# Fitting a nanobody to a Roadblock/LAMTOR2 domain

A surface built largely from β-strands poses a mixed chemical problem: a binder must cover its nonpolar side chains without stranding the polar groups between them. The target here, a Roadblock/LAMTOR2 domain-containing protein from *Sphingobium*, presented such a surface, bordered by loops, to a 118-residue nanobody.

Target sequence: MSDVKGASNNAVEMMDGAVCHFMGSGMVAITSIDDEGASQAAVMGADVMGAAVNAYRAGSGDGSVGAWSYRFMGGDVIALVNREVAHSSAVVTVGDLEQALAEAA

Starting nanobody: QVQLQESGGGLVQAGGSLRLSCAGSGRTSSIVIMAWFRQAPGKEREFVSSITISNGATVYRDSVKGRFTIARDNAANAVYLQMNSLKPEDTAVYYCAAILVGELEIYWGQGTQVTVSS

Predicted starting complex, target first:
């Protein structure tokens, strides 16, 4: 699945048609469409994703990193929400985040 | 399809300022993020800054925080990168990029050269 180095950006599809783009420098952008049909984007450091995955695996529950909250919605579904910026959120699975972290490394 | 065109690059002395512009055309209504990247000779292209179109949220790489400002023109599909306190390390080709909702590809401009002399 990785093909030509230095070609197009690396991106992965996530649940419900969301897409994670790897921006480099430890940054990712997750784009999606909300329940009302509006486009939204969550641009964050990979550390936010890592914290959410670690919390899931440890069973430690909801938490935050900086302005970002991660909330477990049931099963392996996580909501990532920026508490300071409206419409800056993503709903993804733990597997989605693990794949994104592995490809961002 | 989206087409992006950068302008505003040039030669400047260290400590100086430049303002880059990026104009979009085509299917610009689907753009959700506009971003700046840069590539110095012999190095990989790196993220500089982004702005989310719907809410104006900005993100910067650490090395440019406090020196660079990304902003959008609310009436146009254009973004600007104000670069202050420039250093020789900022020398690179600067690329504008657009991310469209639901698409895997990032759309890239042709790039504009920024050269900072000491």

All structures and binding effects described here were computed, and none was measured. Numbering runs sequentially along each chain, without an antibody scheme. Each mutant was made from, and compared with, the best design so far, called the template. Target residues are always marked as such; all others belong to the nanobody, whose binding loops are CDR1, CDR2 and CDR3.

## 1. G102D

According to the structural model, G102D decreased binding. The swap replaced a flexible CDR3 glycine with a negatively charged residue. Neither the starting design nor the mutant could be placed reliably on the target, so no contact explained the decline.

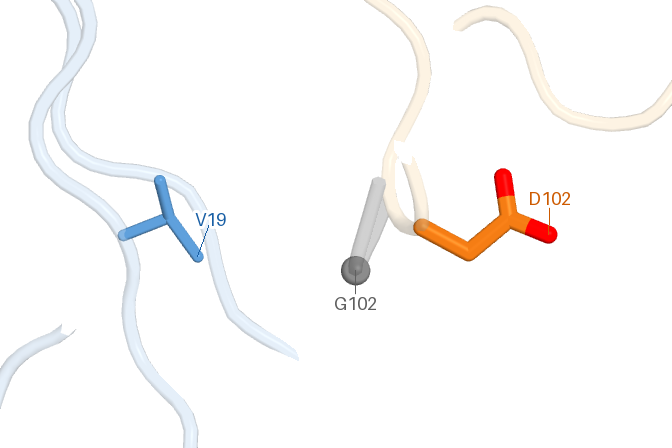
G102D near target V19, with the old side chain in gray, the new one in orange and target residues in blue. These views use one predicted model apiece and draw its polar contacts as dashes; a bond that most other predictions lack is treated as absent in the text.

## 2. N55R, V101R and G102R

For N55R, V101R and G102R together, the prediction was weaker binding than the template's. The arginines added considerable positive charge to CDR2 and CDR3, but the binding geometry remained uncertain and no single swap could be blamed. The starting design remained the template.

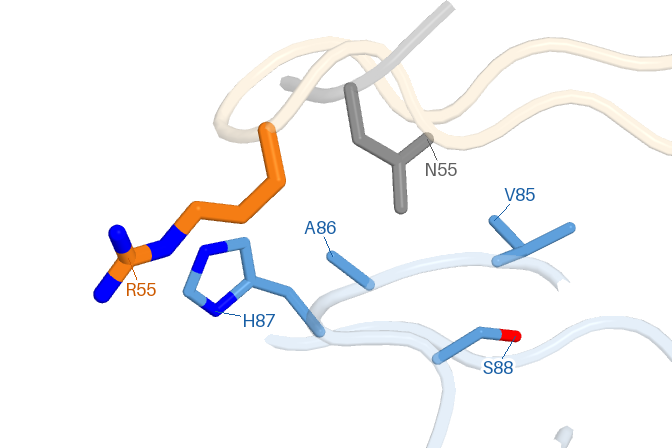
N55R beside target V85, A86, H87 and S88.

## 3. L100Y

When L100Y was introduced, predicted binding improved. A credible complex emerged, in which the CDR3 tyrosine just grazed target H21 and T31. Such light contact hardly accounted for the gain; the aromatic ring may instead have helped shape the loop. This mutant became the template.

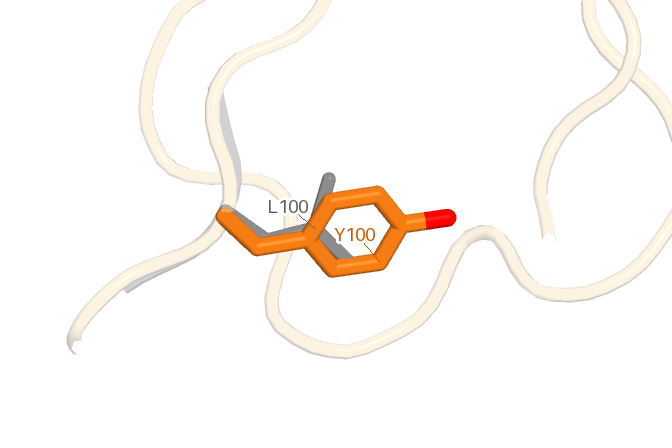
L100Y, with no target residue near enough to be drawn.

## 4. T52W

As a result of T52W, predicted affinity fell. T52 in CDR2 had only brushed target A41, and with tryptophan the complex was no longer well defined. The much larger side chain may have been hard to accommodate in this template, which was kept unchanged.

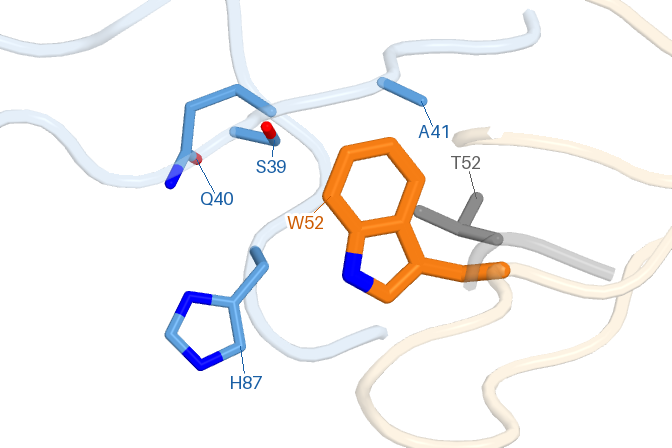
T52W with target S39, Q40, A41 and H87.

## 5. E105G

In the model, E105G left binding about the same. Glutamate and glycine at this CDR3 position both made glancing contact with target H21, suggesting that the carboxylate contributed little. Neighboring L104 gained packing against target V19 without clear benefit, and the swap was not kept.

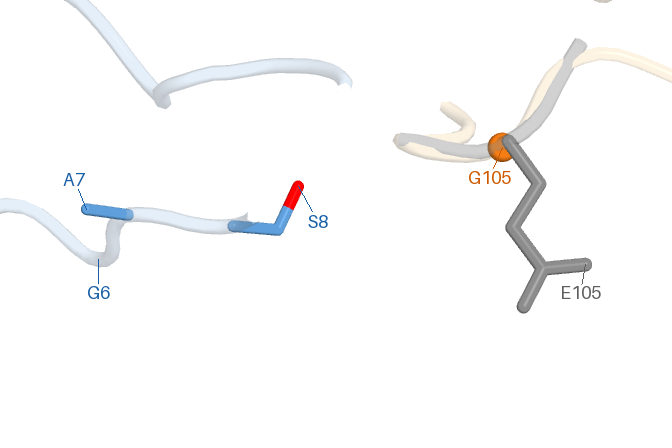
E105G near target G6, A7 and S8.

## 6. V32Y, Y100L and L104S

The combination of V32Y, Y100L and L104S was predicted to bind far more weakly. In the template, V32 in CDR1 lay against target T31, S39, Q40 and A41, while L104 covered target A11 and V12. The mutant had no dependable placement and was discarded. Crowding at 32, lost nonpolar surface at 104 and removal of the helpful Y100 could each have contributed.

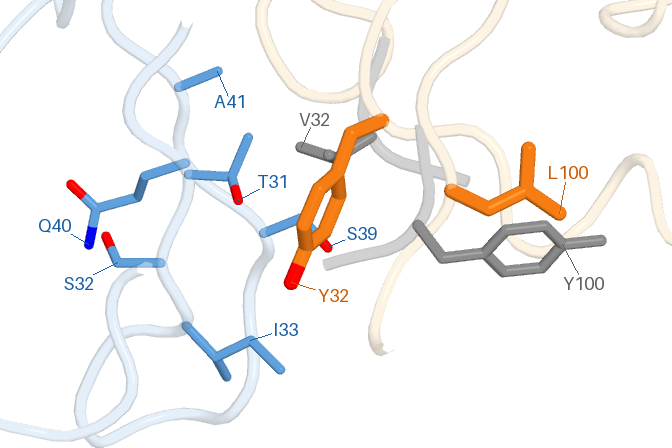
V32Y and Y100L with target T31, S32, I33, S39, Q40 and A41.

## 7. V32N

When V32N alone entered the template, modelled binding declined. Valine's packing against target T31, S39, Q40 and A41 gave way to an unresolved complex. Asparagine is similar in size but polar, so this position probably preferred a compact nonpolar group. V32 stayed.

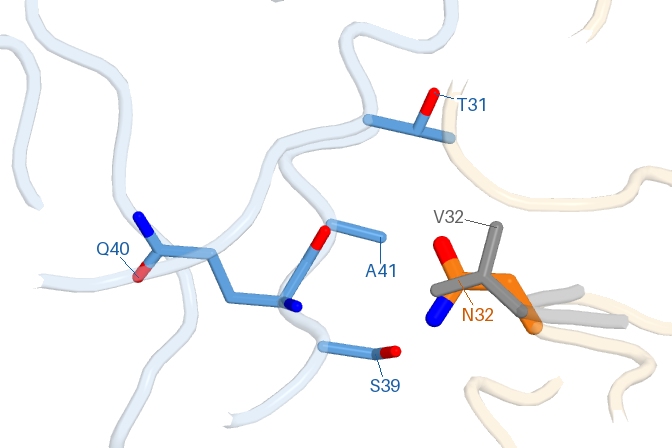
V32N with target T31, S39, Q40 and A41.

## 8. A35P, G102R and L104M

With A35P, G102R and L104M, predicted affinity rose. P35 in CDR1 rested against target M23, which alanine had scarcely reached. G102 had skimmed target G17, V19 and T31, whereas R102 packed against target G17 and I33. M104 kept leucine's contacts with target A11 and V12 and added target E13 and V19.

Long, flexible side chains plausibly helped CDR3 reach across the strands, although no swap was isolated and G102R had also appeared in the weaker mutant 2. All three were carried forward.

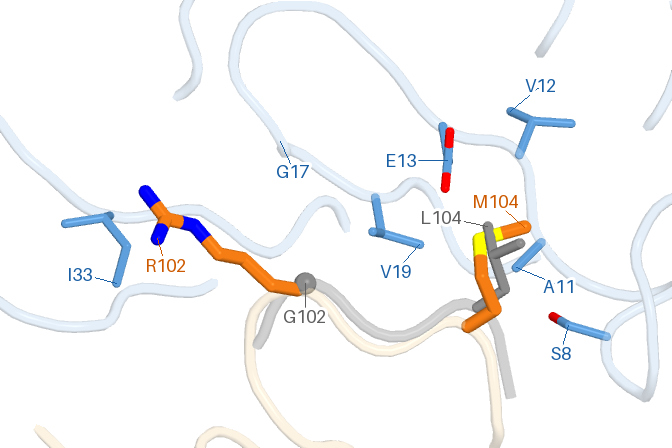
L104M and G102R with target A11, V12, E13, G17, V19 and I33.

## 9. T52W and G56S

According to the model, T52W with G56S increased binding. Where threonine had barely met target A41, tryptophan nestled among target A41, V43, V85, H87 and S88 and hydrogen-bonded to the backbone of target A41 and H87. Position 56 made no lasting contact before or after.

Elsewhere, V32 gained packing against target A41, and R102 against target S32, while the R102 backbone bonded to target T31. V59 lost its contact with target V43, R61 its hydrogen bond to target S25, and M104 its contact with target E13. Since T52W alone had scored worse in mutant 4, its fit presumably depended on S56 or the intervening swaps. Both changes joined the template.

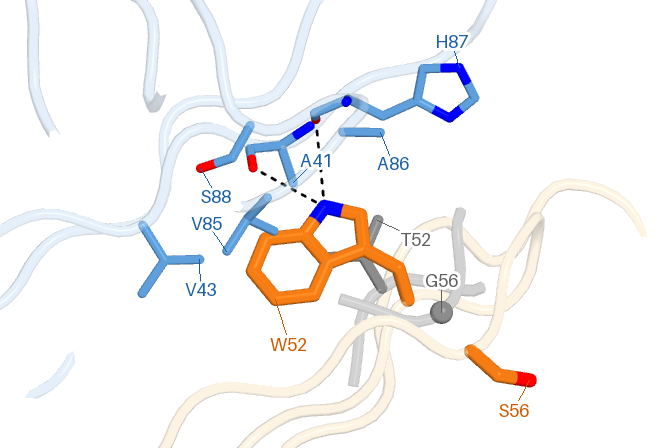
T52W and G56S with target A41, V43, V85, A86, H87 and S88.

## 10. P35S, R102Y, E103K and E105L

For P35S, R102Y, E103K and E105L, the prediction was much weaker binding. P35 had covered target M23, and R102 had spanned target G17, A18, S32 and I33. E103 had bonded to target H21 through its backbone, while E105 had no stable partner. The mutant could not be positioned with confidence, leaving lost packing and altered charge as possible causes. It was set aside.

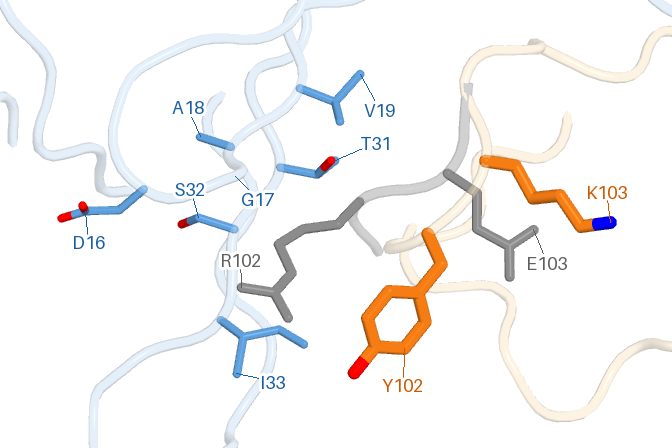
R102Y and E103K with target D16, G17, A18, V19, T31, S32 and I33.

## 11. V101P, R102K and E105S

When V101P, R102K and E105S were introduced, predicted binding declined sharply, and no reliable complex remained. V101 had lain against target T31, S32, I33 and S39. Proline may have distorted the adjacent backbone bond from R102 to target T31, or lysine may have replaced arginine's broad, flat end poorly. The template stood.

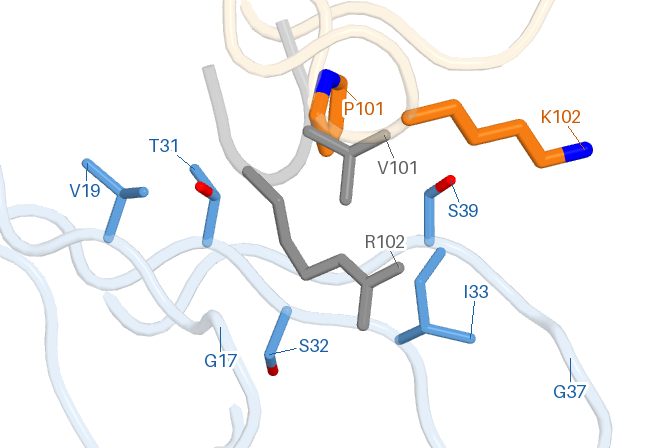
R102K and V101P, laid onto the earlier design's pose, with target G17, V19, T31, S32, I33 and S39.

## 12. T58N, R102Y and I106F

As a result of T58N, R102Y and I106F, much predicted affinity was lost. Y102 retained only target I33 among arginine's partners, and framework F47 lost its backbone-to-backbone hydrogen bond with target M23. F106 kept isoleucine's contact with target H21 and added target M23, while position 58 still grazed target V85. The losses apparently outweighed the added packing, and none of the swaps was kept.

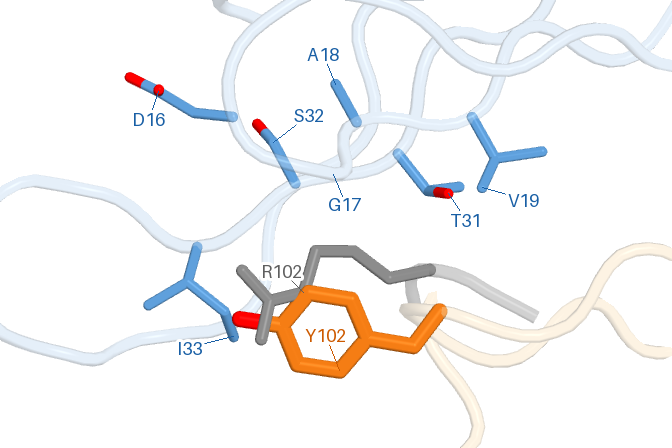
R102Y with target D16, G17, A18, V19, T31, S32 and I33.

## 13. P35T

The model indicated that P35T increased binding. Threonine touched target M23 more lightly than proline had, but F47 and V59 both gained packing against target V43. Releasing proline's backbone constraint may have let the surrounding surface settle more closely. T35 entered the template.

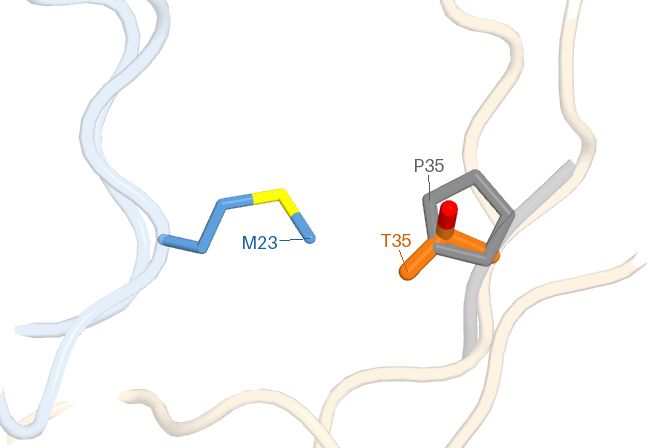
P35T beside target M23.

## 14. Y107D

For Y107D, the computed verdict was improved binding. Neither residue at this CDR3 position made persistent contact with the target, so the contacts did not explain the gain. An effect on charge or loop shape was possible. D107 was carried forward.

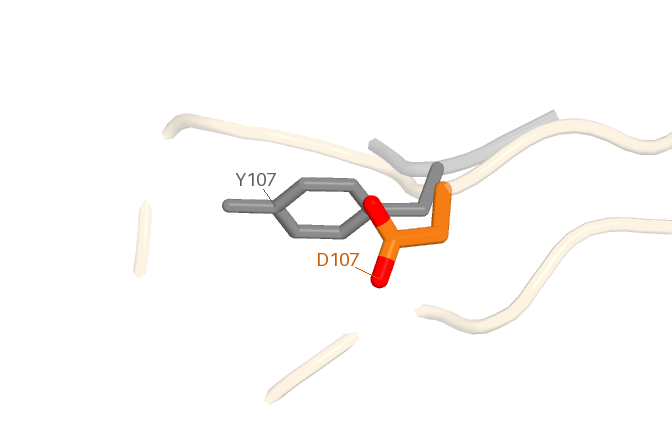
Y107D, with no target residue within drawing distance.

## 15. T35I, W52K and I106H

When T35I, W52K and I106H were introduced, modelled binding fell steeply. K52 hydrogen-bonded to target A41, A86, H87 and S88, but retained tryptophan's packing only at target A41. V32 also withdrew from target T31, S39 and Q40.

There were local gains: I35 packed against target M23, H106 added a hydrogen bond to target H21, F47 and R61 bonded to target S25, and M104 regained target E13. New hydrogen bonds, which compete with water, probably could not repay the lost packing. The template was retained.

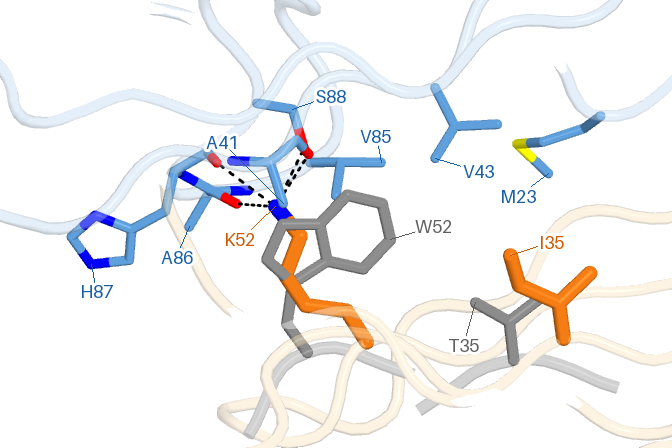
W52K and T35I with target M23, A41, V43, V85, A86, H87 and S88.

## 16. I33L, N55D, E105H and I106V

Through I33L, N55D, E105H and I106V, predicted affinity was gained. L33 preserved packing against target A41, and D55, like asparagine, skirted target A86 and H87. H105 came into light contact with target H21, while V106 traded isoleucine's firmer contact there for a slight touch on target N9 and H21. V32 lost target Q40, and V59 lost target V85. These shifts did not explain the improvement, but all four swaps were kept.

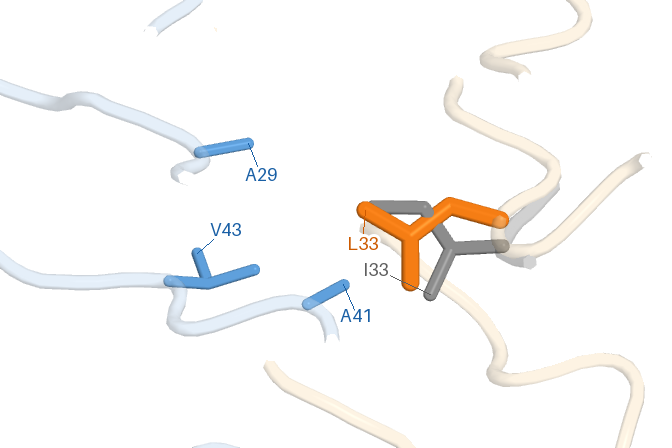
I33L with target A29, A41 and V43.

## What the target wanted

Mutant 16 was the best design overall, with a confidently modelled interface and far better predicted binding than the start.

Final nanobody: QVQLQESGGGLVQAGGSLRLSCAGSGRTSSIVLMTWFRQAPGKEREFVSSIWISDSATVYRDSVKGRFTIARDNAANAVYLQMNSLKPEDTAVYYCAAIYVREMHVDWGQGTQVTVSS

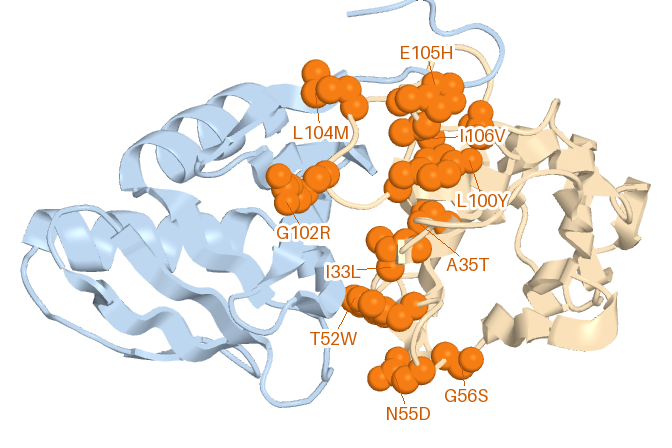
The final complex, with the target in pale blue, the nanobody in pale orange and side chains that differ from the start as orange spheres.

The predictions favored broad packing secured by backbone hydrogen bonds. In CDR1, that meant a compact nonpolar V32 against target T31, S39 and A41, with an aliphatic residue at 33 and threonine rather than proline at 35. In CDR2, the large aromatic W52 bridged target A41 and V43 to the loop around target H87, though it was favored only in a suitable background.

In CDR3, the preferred arrangement put nonpolar I99 on target H21, V101 on target I33 and flexible M104 on target A11, V12 and V19, with tyrosine at 100. The long R102 reached target G17, S32 and I33, while the backbones of 102 and 103 bonded to target T31 and H21, respectively.

Unvaried framework residues also took part. F37 and F47 covered target M23, Y95 and W108 met target G6 and A7, R45 bonded to the backbone of target S8 and F22, and E46 bonded to target S25.

The predictions disfavored asparagine at 32 and, in the starting design, aspartate at 102. They also argued against tyrosine at 32, lysine at 52, proline at 101, serine at 104 and replacing R102 with tyrosine or lysine, although each of these was tested only alongside other swaps.